# Tuning a nanobody against an ABM domain protein

The target, an ABM domain-containing protein from Eisenbacteria bacterium: MLVIVWEFVVKPERSEDFESLYREDGAWAELFRESPGFVSTTLMKDLKLPLRYMVADRWTSEEAFEEFKRSHAERYQALDLRCQRFTERETELGRFDFVH

The starting nanobody: QVQLVESGGGPVEAGGSLRLSCAASGRTDSILTMAWFRQAPGKEREFLSVLRWRSGTTSIADSVKGRFTMSRDPAKITVYLQMNGLKPEDTAVYYCAASRSYRSDPNGRIEDFYDWGQGTQVTVSS

A model of the two together, with the target as the first chain:
């Protein structure tokens, strides 16, 4: 199972717009659920830094995520373009597998 | 890691044009941005442009705005720098860089880029 971890710094006064897109029942989750390989997305707000967020996206595999990007390329790109205007910074911190 | 290879540099007359290419290979799935920088002799490395890979959105440094344009080939992990109206002060080594970070700030930050090409020389004669 793949987990992709993202960090965001959101523009001042844009937190509500950002959260509406990235919360677990928001626009990203709605699009991702069209793929059988999507598992979940989790939005986390930093307790000290009010504009800083972490997002954890879970997929069944890297292959499932790559297939989603190919099969939904135009909608993925369009939603990404819409979302980027609310953020100051976005970073992919890493890709992880579960260890038990 | 990501390997970056620049090409398309060389000598050019003032007022001329060049198109630089940068091809990425290796573990490219985490590339969020690609950027062009340059370094003239005795100067600090200068930001020129950045492209957000997923949307194709670009930002160009004010110093070259209107003359330089960045683009991508979405079928390959390749970016281009189209340079028009070249001047002797554009003489430099041009570097391609890649990052897992994107900033909405119109200026790229050198410390955000961990993968760099070897550079390609551009020499503009008067």
């Amino acid at each position: 199972m793949l987990v992709i971890v993202w960090e965001f710094v959101v523009k001042p006064e844009r937190s509500e717009d950002f959260e509406s897109l990235y919360r677990e029942d928001g626009a990203w989750a709605e699009l991702f659920r069209e793929s059988p390989g999507f598992v979940s997305t989790t939005l986390m707000k930093d307790l000290k830094l009010p504009l800083r967020y972490m997002v954890a996206d879970r997929w069944t595999s890297e292959e499932a995520f790559e297939e989603f990007k190919r099969s939904h390329a135009e909608r993925y790109q369009a939603l990404d373009l819409r979302c980027q205007r609310f953020t100051e910074r976005e970073t992919e911190l890493g890709r992880f597998d579960f260890v038990h | 890691q990501v390997q970056l290879v620049e090409s398309g540099g060389g000598p050019v007359e003032a007022g001329g044009s060049l198109r630089l290419s940068c091809a990425a290979s290796g573990r490219t799935d985490s590339i969020l941005t690609m950027a062009w920088f340059r370094q003239a002799p005795g100067k600090e490395r200068e930001f020129l442009s950045v492209l957000r890979w997923r949307s194709g959105t670009t930002s160009i440094a004010d110093s070259v705005k209107g003359r330089f344009t960045m683009s991508r080939d979405p079928a390959k992990i390749t970016v281009y720098l189209q340079m028009n109206g070249l001047k002797p002060e554009d003489t430099a080594v041009y570097y391609c860089a890649a990052s897992r970070s994107y900033r909405s700030d119109p200026n790229g930050r050198i410390e955000d880029f961990y993968d760099w090409g070897q550079g390609t020389q551009v020499t503009v004669s008067s």

The site has a helical side, including target Tyr76, Asp80, Leu81 and Gln84, which faces the nanobody's CDR2. Beside it, CDR3 pairs with a target strand running from Glu88 to Glu92, while CDR1 reaches Glu62, Glu90, Glu92 and Arg95. Nanobody numbering is sequential along the chain.

Every structure and binding outcome here is computed, with nothing measured. Each variant is built on and compared with the current lead, the best design so far.

## 1. D29S

Q: Asp29 in CDR1 makes a backbone hydrogen bond to target Arg95 and sits near target Glu62. Is D29S predicted to enhance affinity, reduce it or leave it alone?

A: Enhance it, and D29S is carried forward. Ser29 keeps the backbone bond, and both it and binder Ser30 gain hydrogen bonds to Arg95. Removing a negative charge beside Glu62 probably relieves repulsion too.

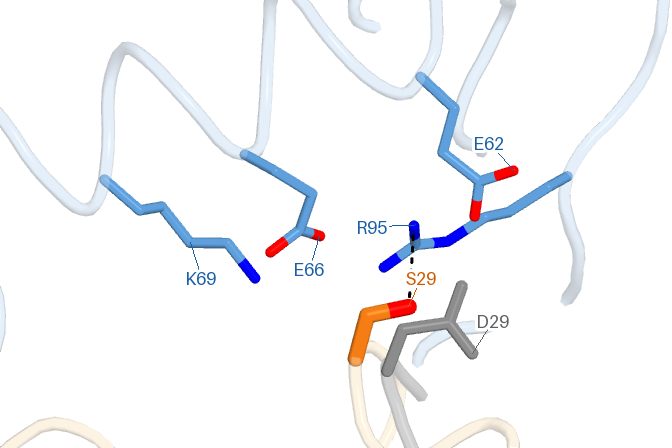
D29S near target Glu62 and Arg95, with the old side chain gray, the new one orange and target residues blue. These views use one predicted model apiece and draw its polar contacts as dashes; some don't hold up in repeat predictions, and the text doesn't count them.

## 2. L32R+Y102M

Q: Leu32 in CDR1 rests against target Glu90, and Tyr102 in CDR3 pairs with that residue backbone to backbone. Would L32R+Y102M disrupt predicted binding?

A: Yes, severely. The variant has no reliable modelled position on the target. Arginine might seem a natural partner for Glu90, but either mutation could be responsible.

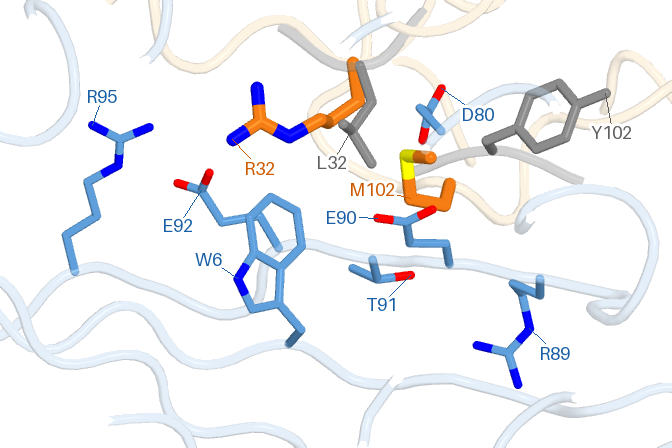
L32R+Y102M overlaid on the earlier design's pose, near target Trp6 and Glu90.

## 3. R54L+S101Y

Q: Arg54 in CDR2 lies against target Trp6 and Tyr76 and forms salt bridges with Asp80 and Glu90. Ser101 in CDR3 hydrogen-bonds to target Thr91. What is the expected outcome of R54L+S101Y?

A: Probably much weaker binding. Leu54 touches Tyr76, Gln77 and Asp80 but cannot form salt bridges. Tyr101 leans on Arg89 and Thr91 without the hydrogen bond. Either lost polar interaction could matter.

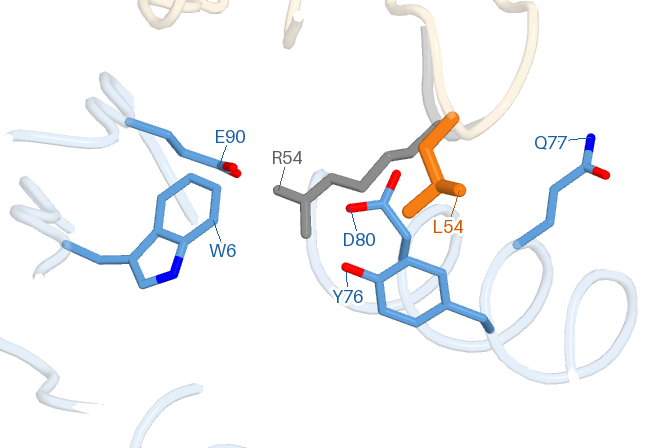
R54L with target Trp6, Tyr76, Gln77, Asp80 and Glu90.

## 4. S101T

Q: Binder Ser101 both touches and hydrogen-bonds to target Thr91. Is S101T alone predicted to be neutral?

A: No, it's beneficial, and it joins the current lead. Thr101 keeps the hydrogen bond and adds contact with target Arg89. Threonine retains a hydroxyl, and its branched shape suits strands, which may help here.

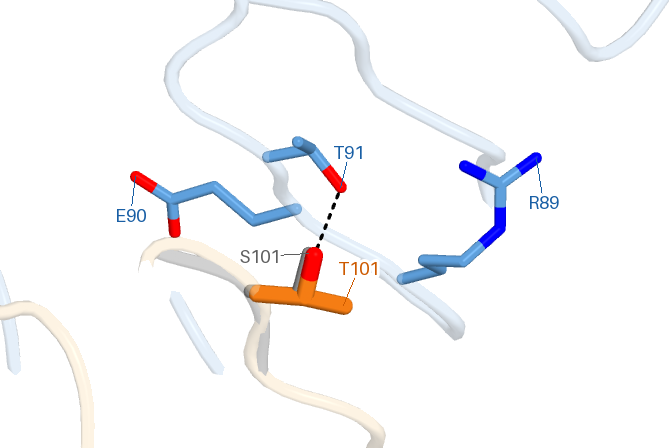
S101T beside target Arg89, Glu90 and Thr91.

## 5. L32K+R103Y

Q: Binder Leu32 touches target Glu90, while Arg103 in CDR3 lies against the like-charged target Arg89. Is L32K+R103Y predicted to retain less affinity than the current lead?

A: Yes, far less, and no dependable complex emerges. Removing a like-charge pairing sounds helpful, but any benefit is hidden here. This is another charged residue at 32, though again in company.

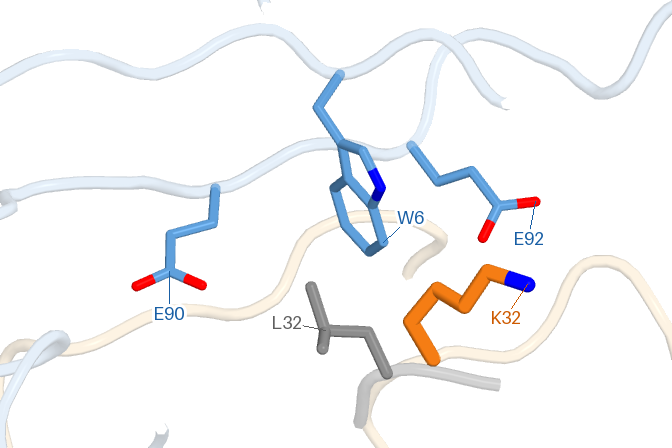
L32K near target Trp6, Glu90 and Glu92.

## 6. T101N

Q: Binder Thr101 contacts target Arg89 and hydrogen-bonds to Thr91. How does T101N rate for predicted affinity?

A: Affinity-reducing. Asn101 still bonds to Thr91 but loses Arg89, and new contact between binder Tyr102 and target Glu90 does not compensate. Threonine's shape seems to matter beyond its hydrogen bond.

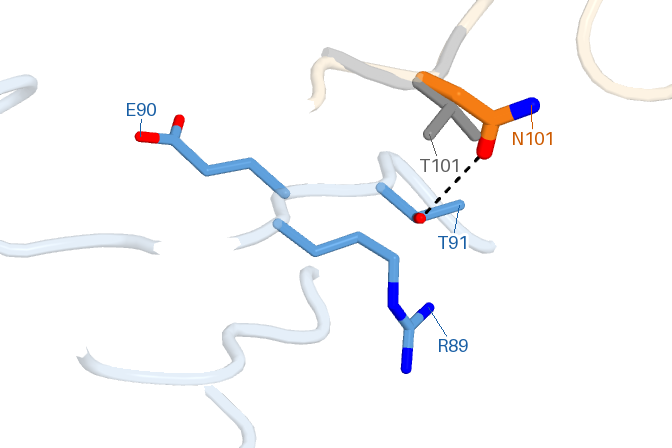
T101N beside target Arg89, Glu90 and Thr91.

## 7. R52N

Q: Arg52 in CDR2 forms salt bridges with target Asp80 and Glu90 and hydrogen-bonds to Gln84. Would R52N disrupt modelled binding?

A: No, it looks about the same, and the current lead stays. Asn52 gives up the salt bridges but keeps the Gln84 bond. Nearby, binder Leu32 moves from target Glu90 to Trp6, and binder Arg54 trades a Tyr76 hydrogen bond for contacts with Gln77 and Gln84. These shifts may offset the loss.

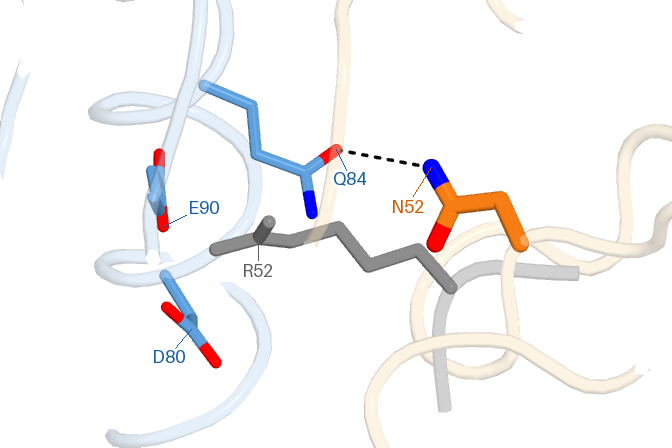
R52N with target Asp80, Gln84 and Glu90.

## 8. R100Y

Q: Arg100 in CDR3 pairs with target Glu92 through their backbones. What should we expect from R100Y?

A: Weaker predicted binding. Tyr100 keeps the same pairing, so the contacts don't explain it. Positive charge may be useful near the acidic Glu92 even without a salt bridge.

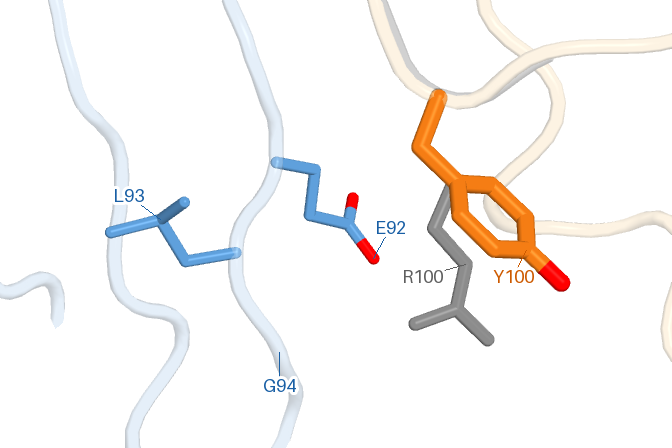
R100Y near target Glu92, Leu93 and Gly94.

## 9. L32E+S104Y

Q: Binder Leu32 touches target Glu90, and Ser104 in CDR3 nestles against target Glu88, sharing a backbone hydrogen bond. Is L32E+S104Y neutral in the predictions?

A: No, it's highly detrimental, leaving the nanobody's placement uncertain. Glu32 could repel Glu90, or tyrosine could be too bulky at 104. The pair cannot separate these explanations.

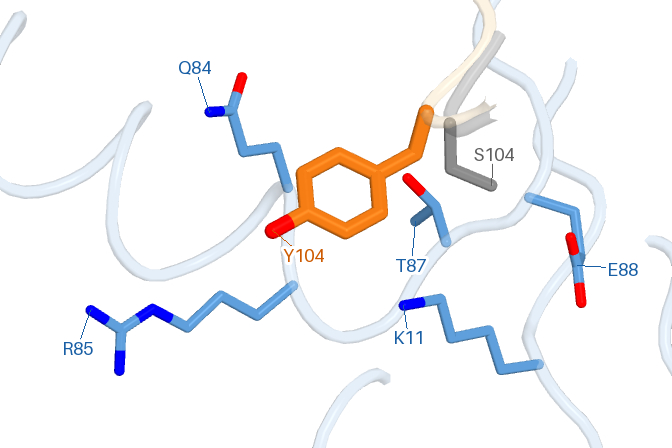
S104Y near target Lys11, Thr87 and Glu88.

## 10. S29K+S55Y

Q: Binder Ser29 hydrogen-bonds to target Arg95. Ser55 in CDR2 touches target Leu81 and hydrogen-bonds to Gln84. Is S29K+S55Y expected to hold less affinity than the current lead?

A: Yes, much less. Lys29 leaves Arg95 for target Glu66. Tyr55 contacts Gln77 and bonds to Asp80 and the Leu81 backbone, but both it and binder Thr57 lose their Gln84 bonds. The larger side chains appear to cost more than they gain, though their separate effects are unknown.

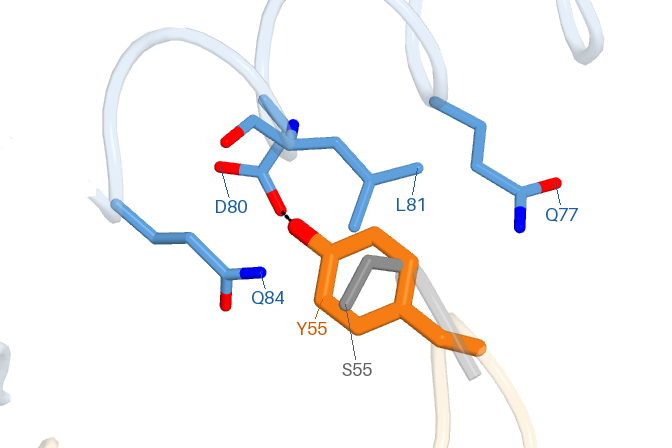
S55Y with target Gln77, Asp80, Leu81 and Gln84.

## 11. L32V+R100K

Q: Binder Leu32 rests on target Glu90, and binder Arg100 pairs with the backbone of target Glu92. Which predicted category fits L32V+R100K: enhancing, reducing or neutral?

A: Affinity-enhancing, and both mutations are carried forward. Val32 sits against target Trp6, plausibly a better partner for a hydrophobic side chain than glutamate. Lys100 preserves the pairing and the positive charge. The gain comes despite binder Arg54 losing its Glu90 salt bridge, and neither mutation can be credited alone.

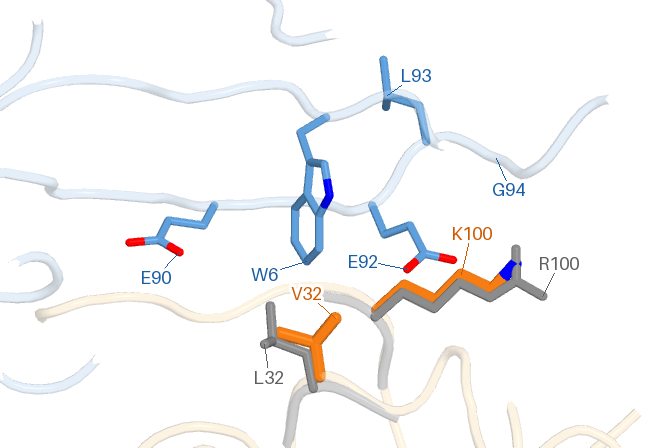
L32V+R100K near target Trp6, Glu90 and Glu92.

## 12. T57I

Q: Thr57 in CDR2 hydrogen-bonds to target Gln84. Would T57I harm predicted binding?

A: Yes, it weakens. Ile57 reaches target Leu81 but has no hydroxyl for Gln84. Binder Arg52 and Ser55 also lose their Gln84 bonds while gaining contacts with Asp80. The polar network around Gln84 seems worth more than the new hydrophobic contact.

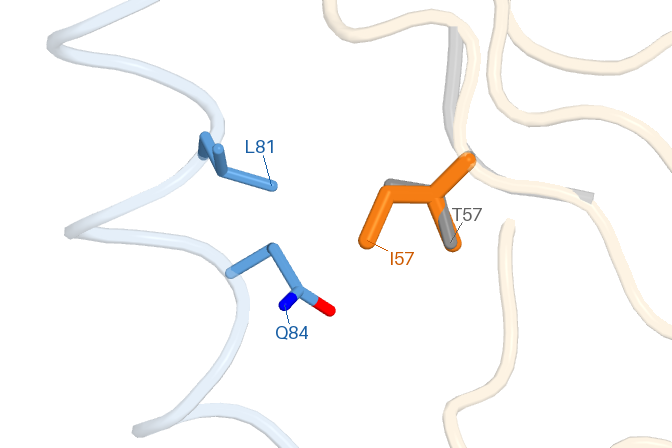
T57I with target Leu81 and Gln84.

## 13. Y102L+R103K

Q: Binder Tyr102 pairs with the backbone of target Glu90, and binder Arg103 lies against target Arg89. What is the expected outcome of Y102L+R103K?

A: Probably greatly diminished binding, with no trustworthy arrangement of the complex. Leucine stays hydrophobic and lysine stays positive, so shape may matter at one or both positions.

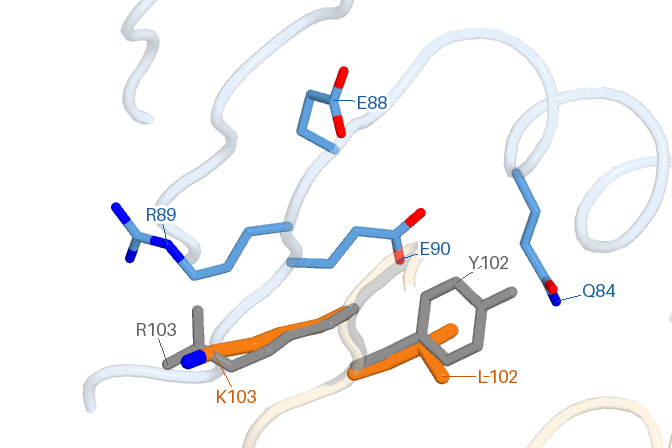
Y102L+R103K near target Glu88, Arg89 and Glu90.

## 14. R52H+T57V

Q: Binder Arg52 forms salt bridges with target Asp80 and Glu90, and both it and binder Thr57 hydrogen-bond to target Gln84. Is R52H+T57V neutral for computed binding?

A: No, it's strongly detrimental. His52 hydrogen-bonds to Asp80, Gln84 and Glu90, while Val57 only grazes Leu81 and Gln84. Binder Ser30 also loses its bond to target Arg95. The missing hydroxyl at 57 is a suspect, given T57I, but histidine may contribute.

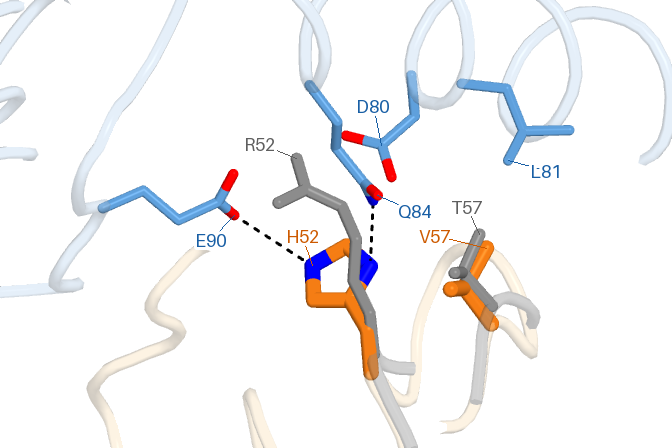
R52H+T57V with target Asp80, Leu81, Gln84 and Glu90.

## 15. R54K

Q: Binder Arg54 now lies against target Trp28, Tyr76 and Asp80, with a hydrogen bond to Tyr76 and a salt bridge to Asp80. Does R54K retain less predicted affinity than the current lead?

A: No, about the same, and Arg54 stays. Lys54 loses Trp28 and the hydrogen bond but still lies along Tyr76 and pairs with Asp80. A long, positive side chain appears sufficient.

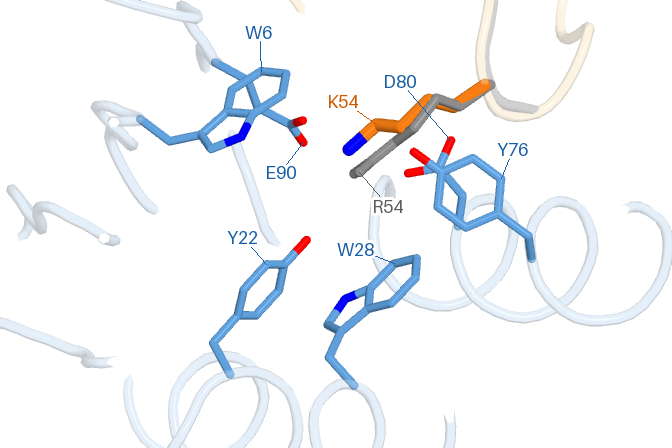
R54K near target Trp28, Tyr76 and Asp80.

## 16. Y102Q

Q: Binder Tyr102 shares a backbone hydrogen bond with target Glu90. How would you classify the predicted effect of Y102Q?

A: Strongly affinity-reducing. Gln102 keeps that bond, but binder Arg52 loses its salt bridges and binder Ser30 its bond to target Arg95, while binder Arg54 gains bonds to target Gln77 and Glu90. Since R52N tolerates losing those salt bridges, the contacts are an incomplete explanation. The ring may support the surrounding loops, which would also fit the methionine and leucine variants.

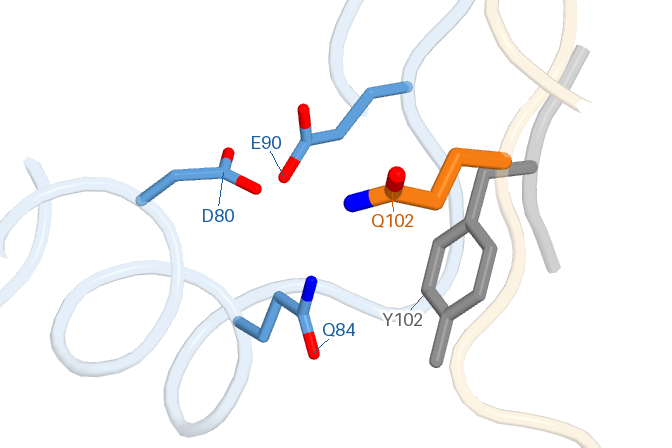
Y102Q near target Asp80, Gln84 and Glu90.

## What this target wants

The best design carries D29S+L32V+R100K+S101T and is predicted to bind far better than the start, with a confidently modelled interface: QVQLVESGGGPVEAGGSLRLSCAASGRTSSIVTMAWFRQAPGKEREFLSVLRWRSGTTSIADSVKGRFTMSRDPAKITVYLQMNGLKPEDTAVYYCAASKTYRSDPNGRIEDFYDWGQGTQVTVSS

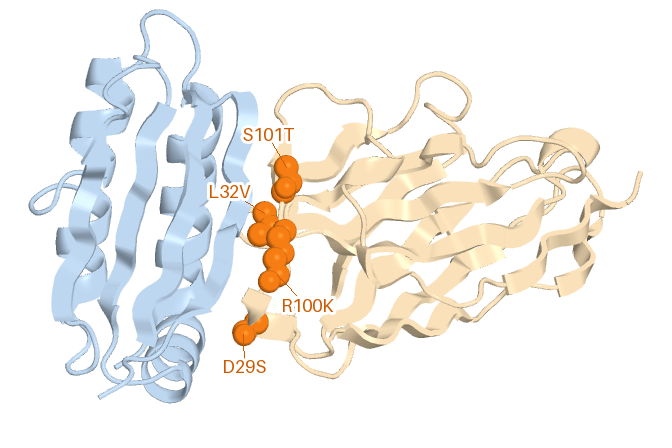
The final complex, with the target pale blue, the binder pale orange and the changed side chains as orange spheres.

Along the target's Glu88 to Glu92 strand, the predictions favor CDR3 backbone pairing through binder positions 100, 102 and 104, with a positive residue at 100, threonine at 101 and tyrosine at 102.

At the target helix, they favor lysine or arginine at binder position 54 for Asp80, and polar side chains at 52, 55 and 57 around Gln84. Position 52 accepts asparagine as well as arginine.

In CDR1, they favor serine over aspartate at 29, between target Glu62 and Arg95. A small hydrophobic residue at 32 facing target Trp6 also looks suitable, although valine is only tested alongside Lys100.

The clearest things to avoid are replacing Tyr102, removing the hydroxyl at 57, and placing tyrosine at 100 or asparagine at 101. Charge at 32, bulk at 29, 55, 101 or 104, leucine at 54 and replacements for Arg103 also accompany poor predictions, but only in paired mutations, so those warnings are less certain.